The target is tRNA_anti-like, from Bacteroidota.

Target sequence: MKYILSLVLLCSFSFSRAQQSVKLEDIASHVGDSVTVTGKVYGMKYFESAKAAPTLINIGAAYPNQLLTVVIYGEDRKRLELDPEKTFADADLSVTGKVELFKGKPQIVVTNKSQLSVLPAKKD

Starting minibinder: MKKYSREELYKEAKKLLKDFSEKELDEVLNKDPPFYYWLLEYLYPDFEEEEIKILFNFFKELVKENQ

Structure prediction before any mutation:
Amino acid sequence: MKYILSLVLLCSFSFSRAQQSVKLEDIASHVGDSVTVTGKVYGMKYFESAKAAPTLINIGAAYPNQLLTVVIYGEDRKRLELDPEKTFADADLSVTGKVELFKGKPQIVVTNKSQLSVLPAKKD
Amino acid sequence: MKKYSREELYKEAKKLLKDFSEKELDEVLNKDPPFYYWLLEYLYPDFEEEEIKILFNFFKELVKENQ
Repeated sequence: MKYILSLVLLCSFSFSRAQQSVKLEDIASHVGDSVTVTGKVYGMKYFESAKAAPTLINIGAAYPNQLLTVVIYGEDRKRLELDPEKTFADADLSVTGKVELFKGKPQIVVTNKSQLSVLPAKKD
Repeated sequence: MKKYSREELYKEAKKLLKDFSEKELDEVLNKDPPFYYWLLEYLYPDFEEEEIKILFNFFKELVKENQ
């Protein structure tokens, strides 16, 4: 019985893909992959009155030149008690998640706090 | 798919005005329609393309009325 637990521990080392760092400029070639990517926030807006109530975070450039959109839907924002406008102000955002296409543009939908981290902004 | 009536789409357009600043509303009539279609698809991901078009037309009308 103890040997079954040891086999499970060995299999846990095969999950390195969620920690794979990808360059922001390469994000479009990783559609379908789970990646970690970091970039500067160029725009962030919460559409509280809209049906999905999303928070949209544009990474790498402002619309229409953004390289990635990070999406937090209102249900997840409330459930996770996120305050993205305060947490990510003036910072680089690191996001982990599946790269998807939405209407031909790369996005990552965030549903867990563990998908997000903040890096020190501005390295001189 | 006919999920939403024109009346419901108009109501959503009215609610959406609250999320836009006066500067942003000024831009709606003078800016690139593809940006707003892209945006509305995020805001209403379960709306059909025709419902998005109707919503945007109502939104533009409401912006004009506030000019």

All structures and binding outcomes here are computer predictions, not measurements.

The first mutant changed glutamate 41 to aspartate and tyrosine 42 to lysine in helix 3, and proline 45 to serine in the following loop. It came out far behind the starting design in the prediction, with no reliable docking. Tyr42 had rested on the target's Leu56, Val71 and Phe102 and hydrogen-bonded to Gln107, so a charge may have suited that oily patch poorly.

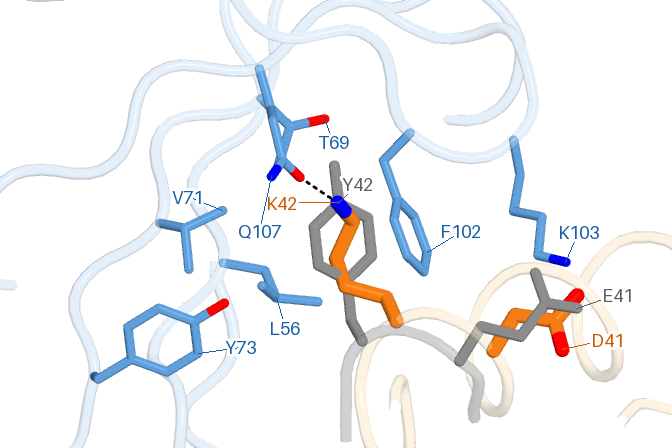
Tyrosine 42 to lysine and glutamate 41 to aspartate near the target's Leu56 and Phe102, with old side chains gray, new ones orange and target residues blue. Each close-up shows one of several predicted models, with close polar atoms joined by dashes; the text follows the consensus of the predictions, so the two can differ.

Three swaps in helix 3, phenylalanine 35 to tyrosine, tyrosine 37 to phenylalanine and tryptophan 38 to glutamine, were predicted to improve binding greatly. The binder shifted, moving residue 35 from the target's Tyr63 to Lys45 and bringing Phe37 against Tyr63. Gln38 kept tryptophan's contacts with the target's Leu56 and Tyr63, while its amide added a hydrogen bond to Asn58, a plausible source of the gain. This became the best design so far.

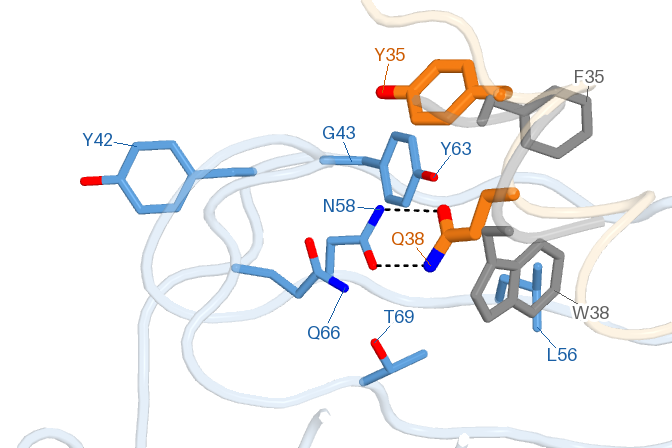
Tryptophan 38 to glutamine and phenylalanine 35 to tyrosine near the target's Leu56, Asn58 and Tyr63, with the old binder overlaid on the new pose.

With leucine 39 to phenylalanine and glutamate 41 to leucine in helix 3, plus phenylalanine 47 to glutamine in the loop, the modelled interaction got weaker. Phe39 traded the target's Ala50 for Ala53, and Gln47 kept a backbone hydrogen bond to the target's Lys103. Leucine could not make Glu41's hydrogen bond to the target's Tyr63, which may have contributed.

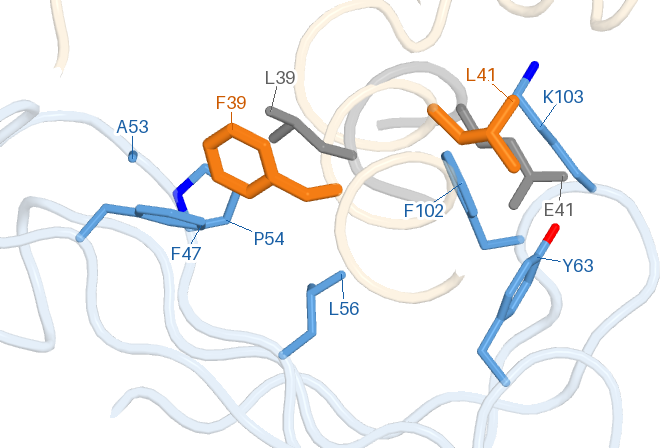
Leucine 39 to phenylalanine and glutamate 41 to leucine beside the target's Phe47, Pro54 and Tyr63.

Changing glutamate 41 to tryptophan, tyrosine 42 to aspartate and leucine 43 to phenylalanine was predicted to impair binding severely. No dependable arrangement emerged. Short, charged aspartate seemed a poor substitute for a ring on the target's Leu56 and Phe102, though its two bulky new neighbours could also have interfered.

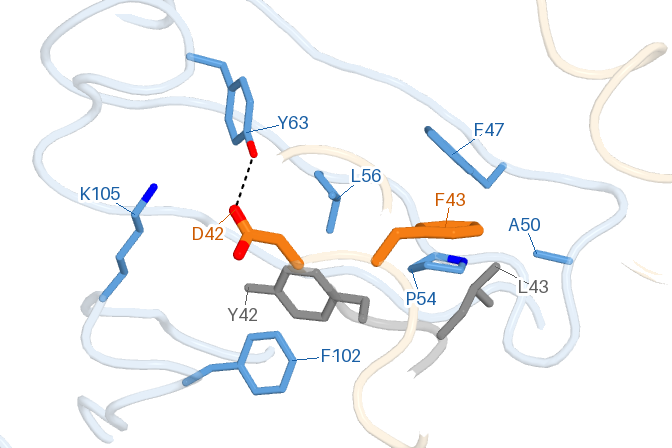
Tyrosine 42 to aspartate and leucine 43 to phenylalanine near the target's Pro54, Leu56 and Phe102.

The next mutant combined proline 33 to isoleucine, leucine 39 to histidine and tyrosine 42 to methionine, all in helix 3, and fell far behind in the prediction. Position 33 had hardly reached the target. As the binder shifted, the more polar His39 left the target's Ala50 and Pro54, and Met42 lost Val71 and the bond to Gln107, suggesting that oiliness alone could not replace tyrosine.

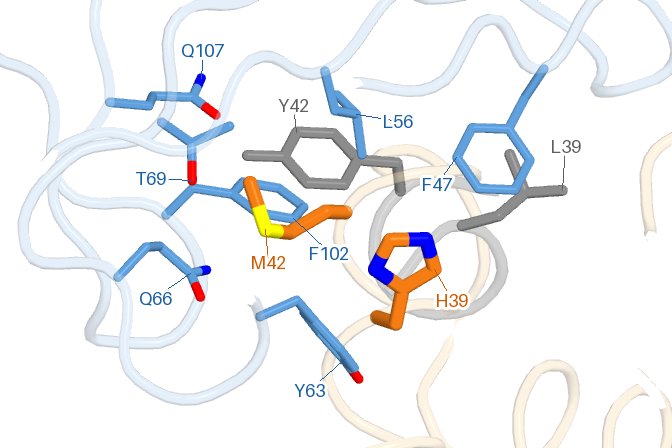
Tyrosine 42 to methionine and leucine 39 to histidine near the target's Phe47, Leu56 and Gln107.

Glutamine 38 to leucine, with tyrosine 44 to tryptophan and proline 45 to glutamate in the loop, made the modelled interaction much weaker. The binder found no convincing placement. Leucine had no amide to offer the target's Asn58, and replacing the rigid proline may have loosened the loop beside its Phe102 and Lys103.

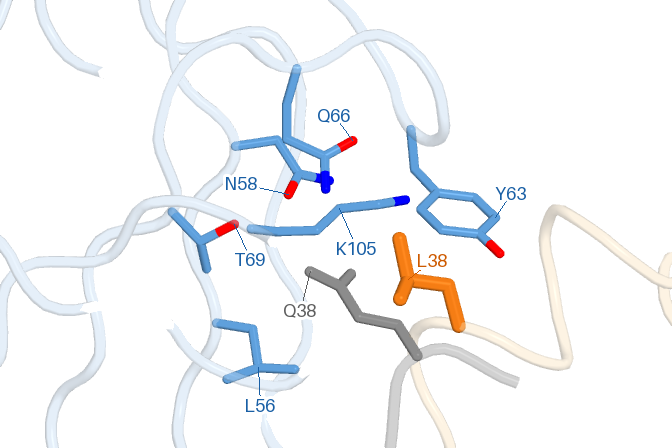
Glutamine 38 to leucine near the target's Leu56, Asn58 and Tyr63.

Phenylalanine 20 to leucine, in the loop after helix 1, joined glutamine 38 to methionine and tyrosine 42 to tryptophan, and predicted binding dropped sharply. Leu20 lost the target's Ala50. Met38 and Trp42 both still lay on the target's Leu56, but their hydrogen bonds to Asn58 and Gln107 were gone, hinting that these sites rewarded polar tips as well as packing.

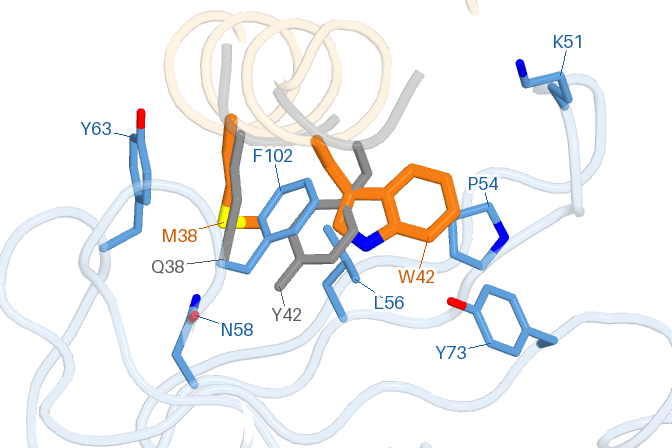
Tyrosine 42 to tryptophan and glutamine 38 to methionine around the target's Leu56, Asn58 and Phe102.

A mutant carrying phenylalanine 20 to methionine, glutamate 27 to glutamine in helix 2, and tyrosine 42 to lysine came out far behind in the prediction. Met20 let go of the target's Ser49 and Ala50. Gln27 reduced a salt bridge with the target's Lys45 to a hydrogen bond, although the binder's Asp32 formed another. Lys42 kept all of tyrosine's partners, so any cost there was invisible in the contacts.

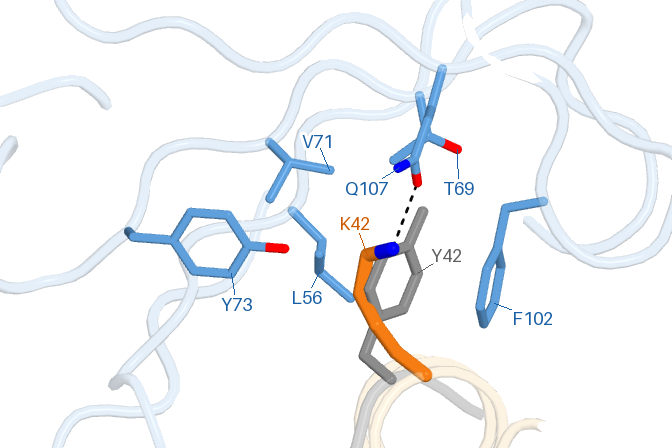
Tyrosine 42 to lysine among the target's Leu56, Val71, Phe102 and Gln107.

Aspartate 19 to glutamine in helix 1, proline 33 to valine and leucine 39 to phenylalanine were together predicted to impair binding greatly. Positions 19 and 33 were peripheral, and Phe39 met the same target residues as leucine: Phe47, Ala50 and Pro54. The binder's Leu43 slipped off the target's Lys51, but the contacts hardly explained so large a drop.

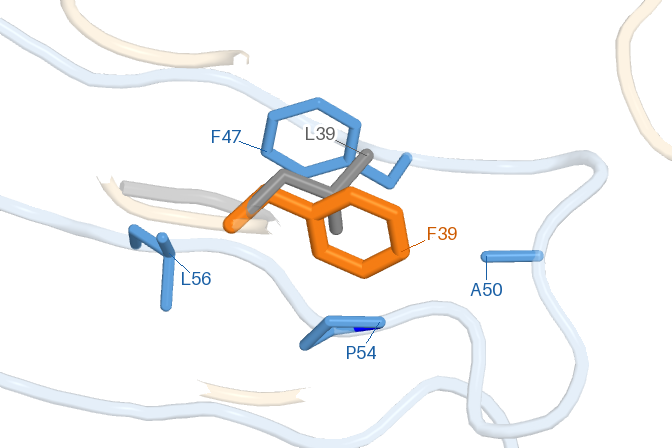
Leucine 39 to phenylalanine against the target's Phe47, Ala50 and Pro54.

The modelled interaction weakened with glutamate 24 to methionine in helix 2, leucine 39 to methionine and leucine 43 to glutamate. Met24 exchanged a hydrogen bond to the target's Ser49 for packing, and Met39 lost Pro54. Glu43 gained a bond to the backbone of the target's Lys51, apparently too little to compensate.

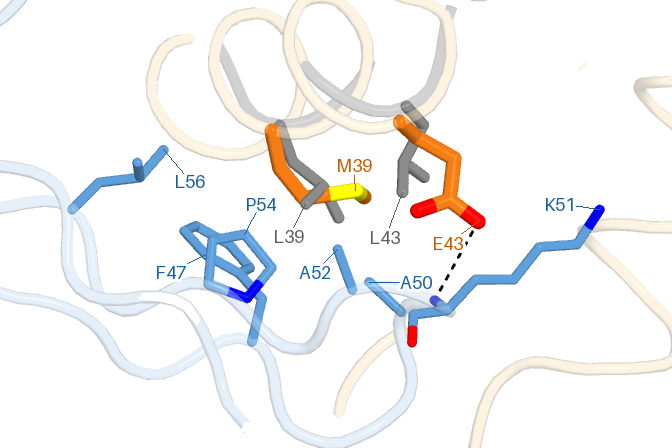
Leucine 39 to methionine and leucine 43 to glutamate near the target's Ala50, Lys51 and Pro54.

Aspartate 19 to isoleucine, glutamate 24 to tyrosine and proline 45 to phenylalanine left the next mutant far behind in the prediction. Ile19 settled against the target's Ser49, while Tyr24 lost the hydrogen bond there. Phe45 preserved proline's contacts with the target's Phe102 and Lys103, so any harm at that position may have involved loop shape.

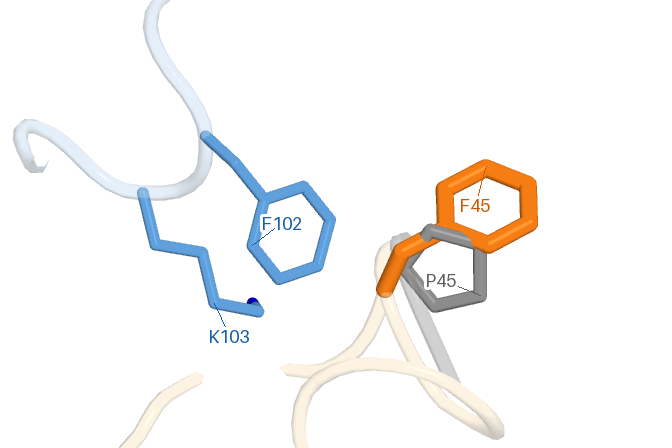
Proline 45 to phenylalanine beside the target's Phe102 and Lys103.

Glutamine 38 to histidine, glutamate 41 to valine and tyrosine 42 to leucine were predicted to impair binding heavily. The binder docked differently, with His38 on the target's Lys103 and Val41 on Phe102. The original side chains' hydrogen bonds to the target's Asn58, Tyr63 and Gln107 all vanished, suggesting that they had helped position helix 3.

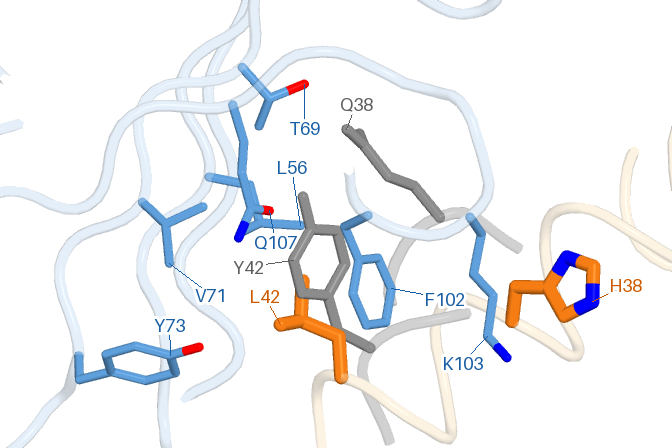
Tyrosine 42 to leucine and glutamine 38 to histidine near the target's Leu56, Phe102 and Lys103.

Tyrosine 35 to phenylalanine and phenylalanine 37 to tyrosine restored two starting residues, alongside phenylalanine 47 to tyrosine, and the modelled interaction got stronger. Tyr35 had touched only the target's Lys45, whereas Phe35 also reached Gly43, Met44, Phe47 and Leu56, perhaps nestling in more easily without a hydroxyl. The binder's residues 37 and 47 kept their partners, and its Asp32 gained a salt bridge to the target's Lys45. This became the best design so far.

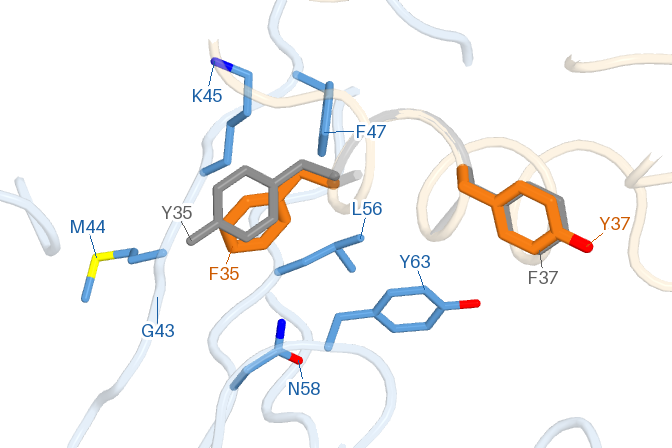
Tyrosine 35 to phenylalanine and phenylalanine 37 to tyrosine near the target's Met44, Lys45, Phe47 and Tyr63.

Predicted binding was essentially unchanged by aspartate 19 to glutamate, proline 34 to asparagine in helix 3, and tyrosine 37 to phenylalanine. Positions 19 and 34 still only grazed the target, and either ring at 37 lay against its Tyr63, so that hydroxyl seemed dispensable. The swaps were not kept.

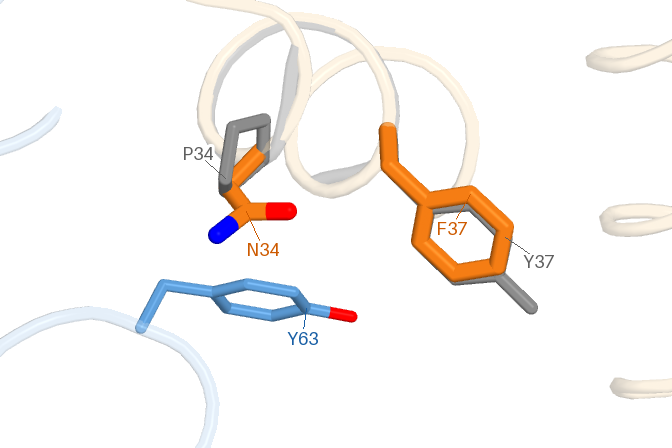
Tyrosine 37 to phenylalanine and proline 34 to asparagine beside the target's Tyr63.

Glutamate 24 to asparagine, glutamine 38 to valine and leucine 39 to lysine made the modelled interaction far weaker. No trustworthy complex formed. Valine could not reproduce Gln38's hydrogen bonds, now to both Asn58 and Thr69 of the target, and lysine probably suited the nonpolar Phe47, Ala50 and Pro54 patch poorly.

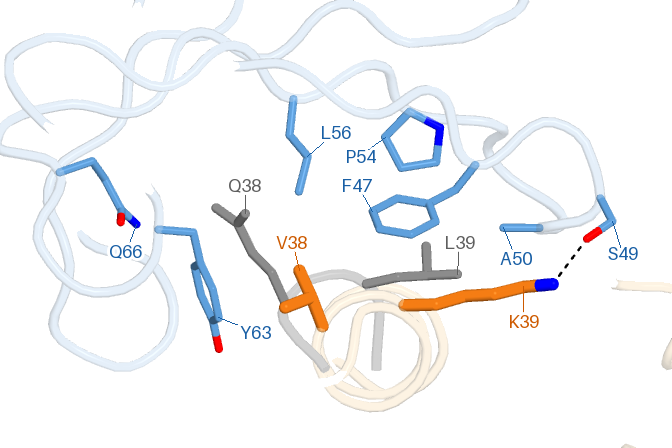
Glutamine 38 to valine and leucine 39 to lysine near the target's Phe47, Pro54 and Leu56.

Proline 34 to aspartate, leucine 39 to phenylalanine and proline 45 to isoleucine came out far behind in the prediction. The binder moved, with Asp34 against the target's Tyr63, Phe39 retaining only Phe47, and Ile45 losing the backbone bond to Lys103. The binder's Glu24 and Glu27 also lost their polar links, so the damage appeared to spread across the interface.

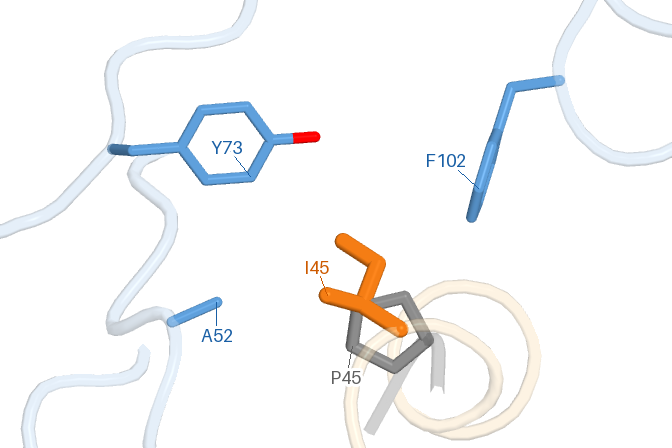
Proline 45 to isoleucine near the target's Ala52, Tyr73 and Phe102, with the old binder overlaid on the new pose.

The best design overall was the mutant that restored Phe35 and Tyr37. It finished far ahead of the start in the prediction, with a confidently modelled interface, yet differed only by tryptophan 38 to glutamine and phenylalanine 47 to tyrosine.

Final sequence: MKKYSREELYKEAKKLLKDFSEKELDEVLNKDPPFYYQLLEYLYPDYEEEEIKILFNFFKELVKENQ

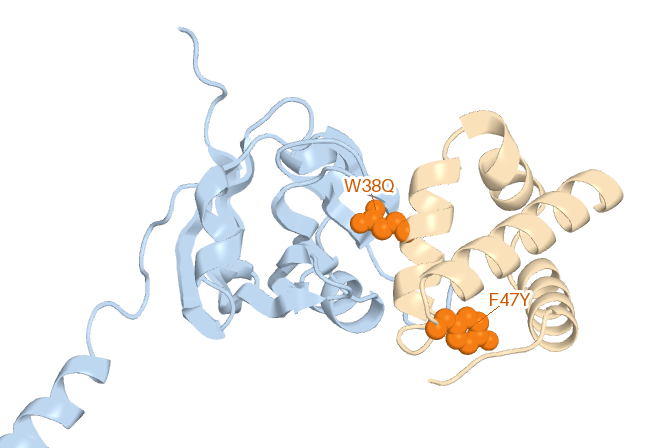
The final complex, with the target pale blue, the binder pale orange and side chains that differ from the start as orange spheres.

Because swaps always came in groups, each position's preference remained an inference. The predictions favored a helix 3 that combined packing with well-placed hydrogen bonds: Phe35 along the target's Gly43 to Lys45, Leu39 on its Phe47, Ala50 and Pro54, Gln38 reaching its Asn58 and Thr69, and Tyr42 covering its Leu56, Val71 and Phe102 while bonding to Gln107. Around this core, they favored an aromatic ring at 37 and Glu41 by the target's Tyr63, Phe20 and Glu24 by its Ser49, acids at 27 and 32 for its Lys45, and Pro45 beside its Phe102. They disfavored mutants that put nonpolar residues in place of Gln38, brought charge or extra bulk to 39, or replaced Tyr42 or Pro45, even when the contacts looked intact.